Q: This site on ClpS, the adapter protein of the ATP-dependent Clp protease, mixes greasy methionines and leucines with histidines and positively charged side chains, mostly on helices. How does an antibody cover the nonpolar surface while satisfying the polar groups beside it?

The target is: MSQKTVHDQDNALLLETGNTKVAPPPRYQVLLLNDDYTPMDFVIVVLQQFFAMDLKKATQVMLHVHTRGCGVCGFYTREVAESKVAQVNEFSRIHQHPLLCTMKQA

The starting antibody Fv is: VH: QVQLVQSGAEVKKPGASVKVSCKAFGYTFTDDIMHWVRQAPGQGLEWVGWINPESGRTNYAQKFQGRVTMTRDTSISTAYMELSRLRSDDTAVYYCARTIDEPYLDGVFEYWGQGTMVTVSS VL: DIQMTQSPSSVSASVGDRVTIACRASQSSVGLANWYQQRPGKAPQLLIYATDDLHSGVPSRFSGSGSGTDFTLTINSLQPEDFATYYCQQLYNEAFTFGGGTKLEIK

A: We can compare mutants, bearing in mind that all structures and binding outcomes here are computed, not measured. H: and L: mark the binder's heavy and light chains, and unprefixed residues belong to the target. Numbering runs sequentially along each chain.

Q: What does L:L91F do in CDR-L3?

A: It comes out level with the start in the prediction, so it is not kept. Leucine only grazes Met62 and Leu63, while the larger ring rests against both and Met40, with no evident benefit.

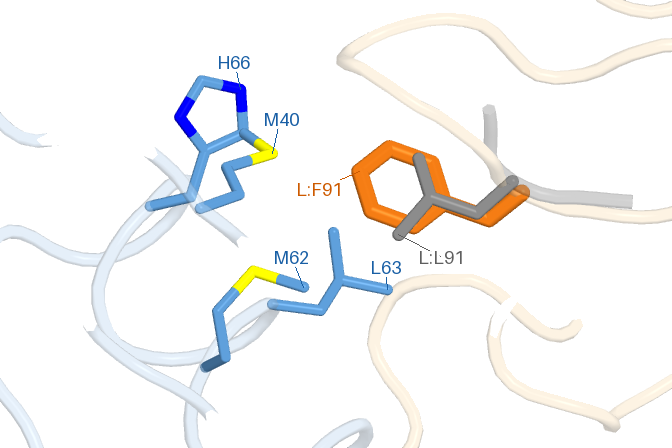
L:L91F beside Met40, Met62, Leu63 and His66, with the old side chain gray, the new one orange and target residues blue. Here and below, any dashes link polar atoms that lie close in one sampled model; the text goes by what most predictions agree on, which may be fewer bonds.

Q: And H:I33N, in CDR-H1?

A: This mutant comes out ahead and becomes the best design so far. Isoleucine lies against Thr67 and Arg68, whereas asparagine hydrogen-bonds to the Thr67 backbone and to Arg68. That arginine also gains hydrogen bonds with H:Thr30 and H:Asn52, and swaps its salt bridge from H:Asp32 to H:Glu54. This polar network may explain the gain.

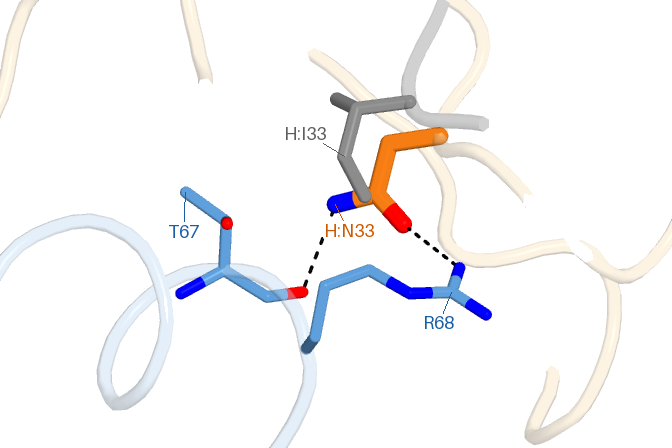
H:I33N beside Thr67 and Arg68.

Q: What about H:Y104M in CDR-H3 with L:L32S in CDR-L1?

A: The prediction puts the pair far behind. Methionine keeps tyrosine's packing against Val61, His64 and Gly71 but loses its hydrogen bond to the Val72 backbone. The small serine gives up leucine's contacts with Lys56 and Thr59. Either loss could matter.

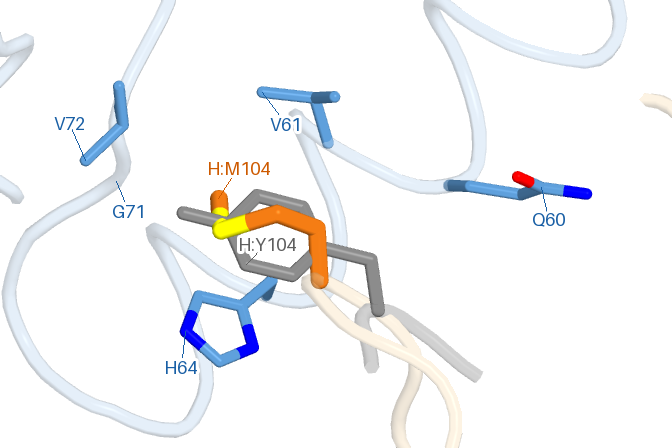
H:Y104M near Val61, His64, Gly71 and Val72.

Q: How do H:E110K in CDR-H3 and L:E94Y in CDR-L3 fare?

A: They come out ahead, and both are carried forward. L:Glu94 touches Met40, while tyrosine also covers Met62 and His66, plausibly because an aromatic ring suits that surface better than a carboxylate. Position H:110 makes no lasting target contact either way, though its charge reversal may contribute.

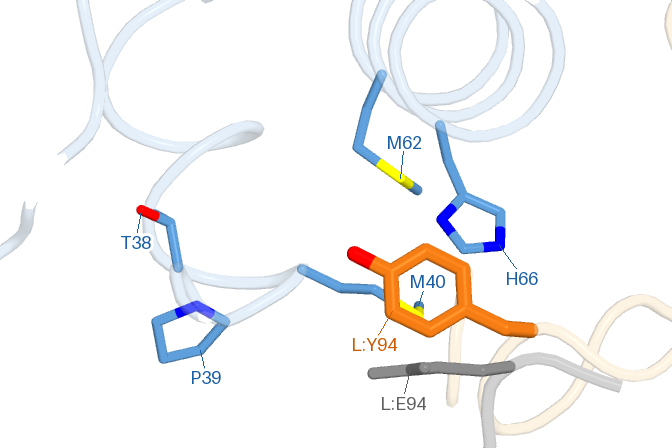
L:E94Y beside Met40, Met62 and His66.

Q: What happens with H:Y104G and, in CDR-L1, L:V30T?

A: That mutant falls behind the best design so far. Glycine loses the ring's packing and hydrogen bond, merely brushing Gln60. Threonine, more polar than valine, keeps Thr59 but loses Ile44. Reduced nonpolar coverage is a likely cost.

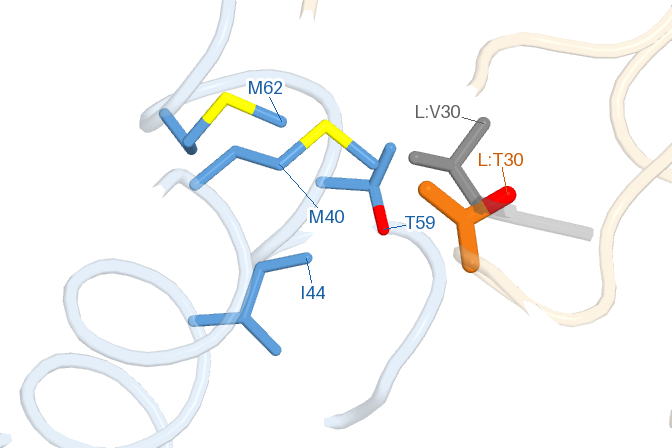
L:V30T near Ile44 and Thr59.

Q: And H:D32Y in CDR-H1 with H:Y104E?

A: The prediction is about level, and neither is kept. Both residues at H:32 only skim Arg68. Glutamate gives up Val61, Gly71 and Val72 but touches Gln60 and His64 and forms a salt bridge with Lys57, which may compensate.

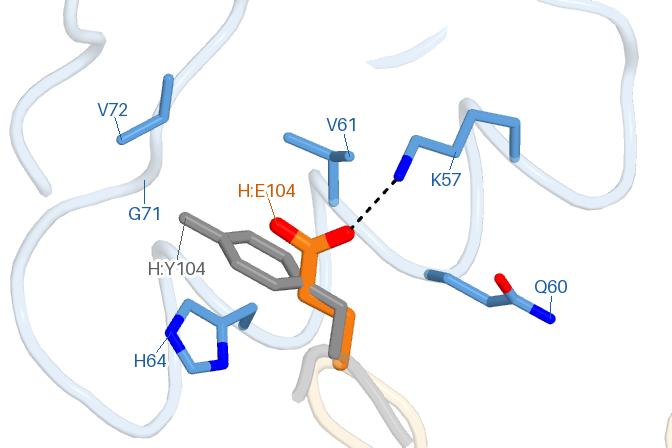
H:Y104E among Lys57, Gln60, Val61 and His64.

Q: What if H:Y104E comes with L:Y94N instead?

A: Then the mutant comes out behind. The Lys57 bridge forms again, but the short asparagine hardly reaches Met40 and His66 and leaves Met62. Leu63 also loses contact with H:Asp106 and L:Phe96. Comparison with the previous mutant points toward L:Y94N, without isolating it.

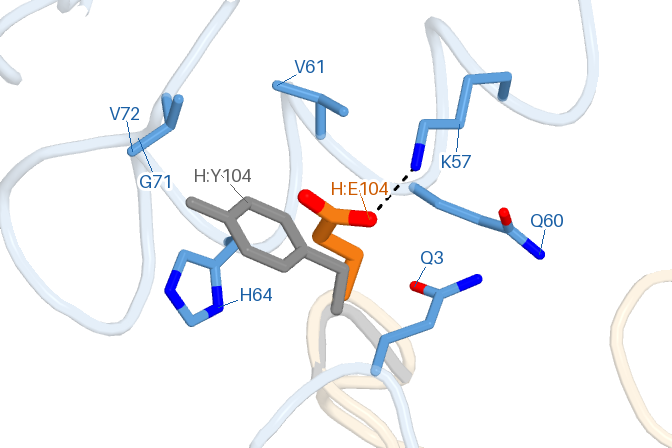
H:Y104E with Lys57, His64 and Val72.

Q: How about L:D53N in CDR-L2 with L:Y94K?

A: They finish roughly even with the best design so far, which stands. Neutral asparagine loses the salt bridge to Lys56. Lysine at L:94 still lies along Met40 and His66, so its long carbon chain may partly replace the ring.

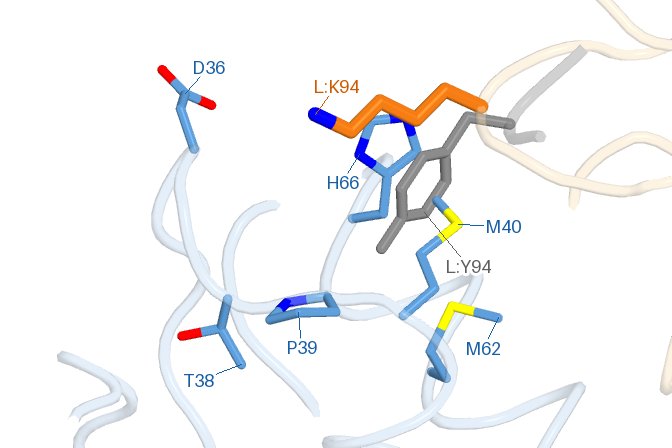
L:Y94K near Met40, Met62 and His66.

Q: What comes of H:N33I with L:Y92P in CDR-L3?

A: This pair lands far behind. Isoleucine packs against Thr67 and Arg68 again, and the polar network seen with asparagine dissolves. Proline meets Met40, Thr59, Met62 and Leu63, where tyrosine has no stable contact. Its rigid backbone may distort the loop, but the two effects are not separated.

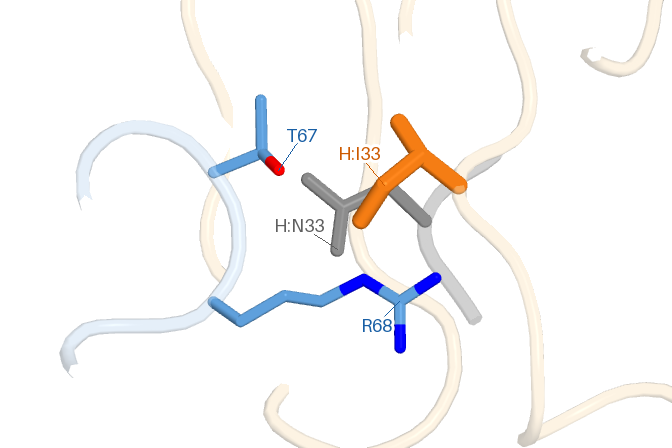
H:N33I beside Thr67 and Arg68.

Q: And H:R57S in CDR-H2 with H:Y104V?

A: They come out behind in the prediction. Serine loses arginine's salt bridge to Asp36 and hydrogen bond to the His66 backbone. Valine trades tyrosine's contacts for a backbone hydrogen bond to Gln60, and H:Asp106 lets go of His64. Uncovering that histidine may add to the cost.

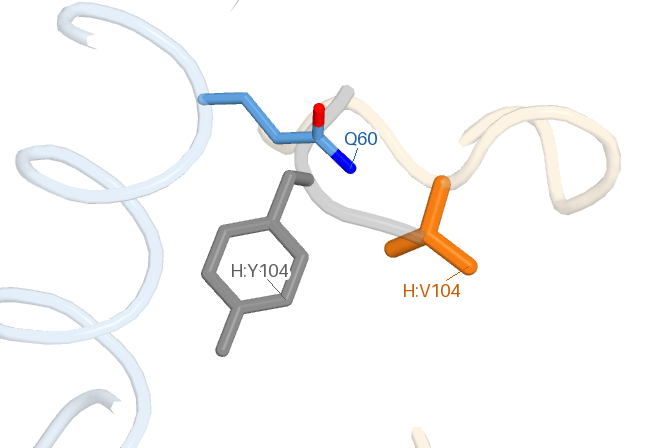
H:Y104V near Gln60, with the old binder laid onto the new pose.

Q: What about H:W50N in CDR-H2 with H:Y104L?

A: The mutant trails far behind. Tryptophan's broad ring covers His66 and Thr67, and asparagine holds neither. Leucine retains only His64, while H:Arg57 and H:Asp106 lose hydrogen bonds to His66 and Thr67, respectively. Removing both rings probably loosens the fit along this helix.

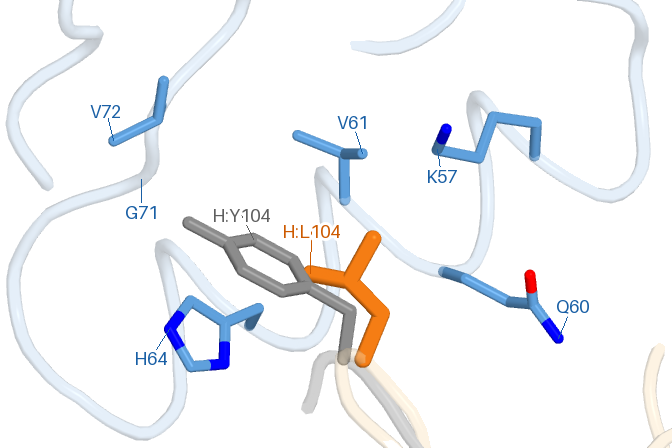
H:Y104L near Val61, His64, Gly71 and Val72.

Q: How does H:D32H do together with H:N33I?

A: It comes out ahead, making this pair part of the best design so far. Histidine, like aspartate, scarcely touches Arg68. Isoleucine exchanges the asparagine network for packing on Thr67 and Arg68, while H:Asn52 bonds to the Thr67 backbone, H:Leu105 meets Gln60 and H:Asp106 packs against Thr67. Since asparagine is favored in the starting background, the preference at H:33 seems to depend on context, though the contacts do not settle why.

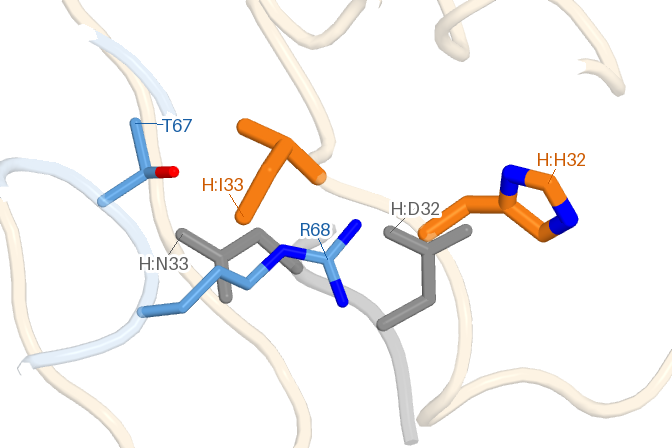
H:N33I and H:D32H beside Thr67 and Arg68.

Q: What do L:L91S and L:Y92H do?

A: Together they drop far behind. Serine keeps Leu63 but loses Met40, which L:92 only brushes before and after. H:Asp106 also loses its Leu63 contact and Arg68 salt bridge, suggesting that the disturbance spreads to the heavy chain.

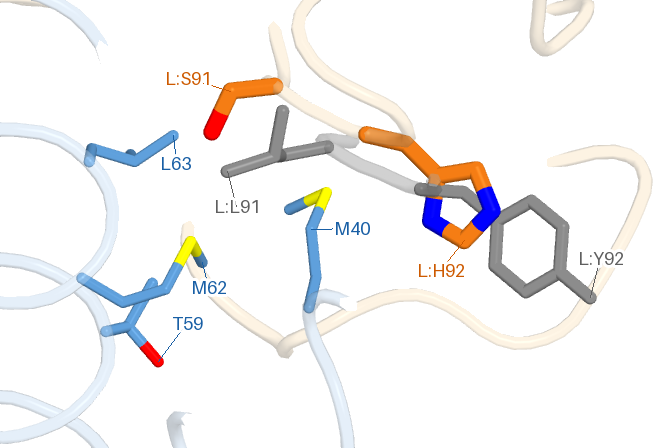
L:L91S and L:Y92H near Met40, Thr59, Met62 and Leu63.

Q: And H:R57T with L:A50E in CDR-L2?

A: The prediction shows little difference, so neither carries forward. Threonine loses the links to Asp36 and His66. Glutamate keeps alanine's packing against Lys56 and adds a backbone hydrogen bond to it, plus packing and a hydrogen bond with Gln60. Gain and loss may cancel.

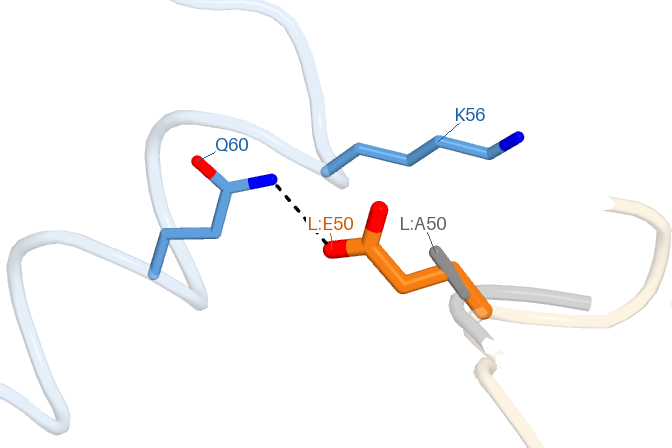
L:A50E beside Lys56 and Gln60.

Q: What about L:H55A in CDR-L2 with L:Y92Q?

A: This mutant also comes out level and is set aside. Neither residue at L:55 holds the target, and glutamine grazes Met40 much as tyrosine does. L:Val30 loses Ile44 without an apparent penalty.

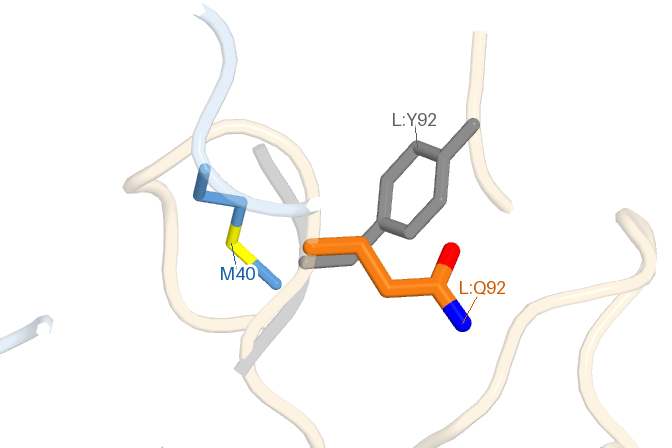
L:Y92Q near Met40.

Q: How do L:Y94E and L:F96S, both in CDR-L3, fare?

A: They come out far behind. In the best design so far, L:Tyr94 covers Pro39, Met40, Met62 and His66 and hydrogen-bonds to the backbones of Thr38 and Met40, while L:Phe96 rests on Leu63. The mutant cannot be placed reliably, so its contacts are unknown. Two polar replacements plausibly strip this patch of its nonpolar partners.

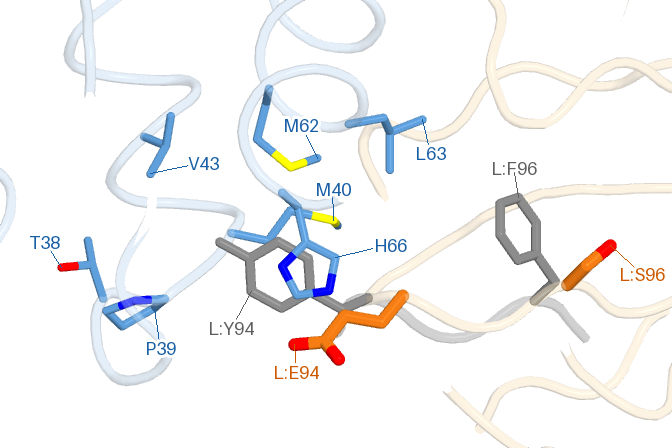
L:Y94E and L:F96S with Thr38, Pro39, Met40, Met62, Leu63 and His66.

Q: And L:Y92L alone?

A: It runs about even in the prediction and is not kept. Leucine, like tyrosine, only skims Met40, suggesting that this position does not need a ring.

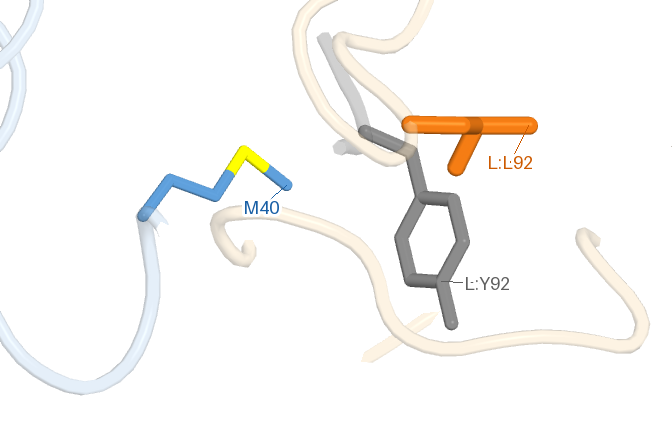
L:Y92L near Met40.

Q: Which design is best overall?

A: The one carrying H:D32H, H:E110K and L:E94Y, with H:Ile33 as in the start. It comes out far ahead of the starting design, with a confidently predicted interface.

Its sequence is: VH: QVQLVQSGAEVKKPGASVKVSCKAFGYTFTDHIMHWVRQAPGQGLEWVGWINPESGRTNYAQKFQGRVTMTRDTSISTAYMELSRLRSDDTAVYYCARTIDEPYLDGVFKYWGQGTMVTVSS VL: DIQMTQSPSSVSASVGDRVTIACRASQSSVGLANWYQQRPGKAPQLLIYATDDLHSGVPSRFSGSGSGTDFTLTINSLQPEDFATYYCQQLYNYAFTFGGGTKLEIK

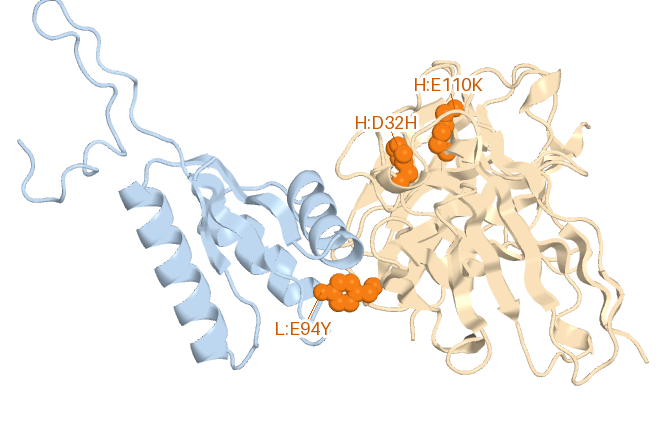
The whole final complex, with the target pale blue, the binder pale orange and side chains that differ from the start as orange spheres.

Q: So what does this target want from a binder?

A: The predictions favor nonpolar cover for Met40, Met62 and Leu63, supplied by tyrosine at L:94, leucine or phenylalanine at L:91, and L:Phe96. Nearby, they favor H:Trp50 against His66 and Thr67, L:Leu32 against Lys56 and Thr59, and tyrosine at H:104 over Val61 and His64, although glutamate reaching Lys57 can be tolerated there.

Complementary charges surround this packing: H:Asp106 pairs with Arg68, H:Arg57 with Asp36, and L:Asp52 and L:Asp53 with Lys56. The H:Arg57 and L:Asp53 bridges appear expendable in some combinations, and H:33 can take asparagine or isoleucine depending on the background.

The predictions disfavor small polar residues at the main packing positions, and possibly proline at L:92. Most of that evidence comes from paired edits, so it supports preserving these patches more firmly than it ranks any single residue.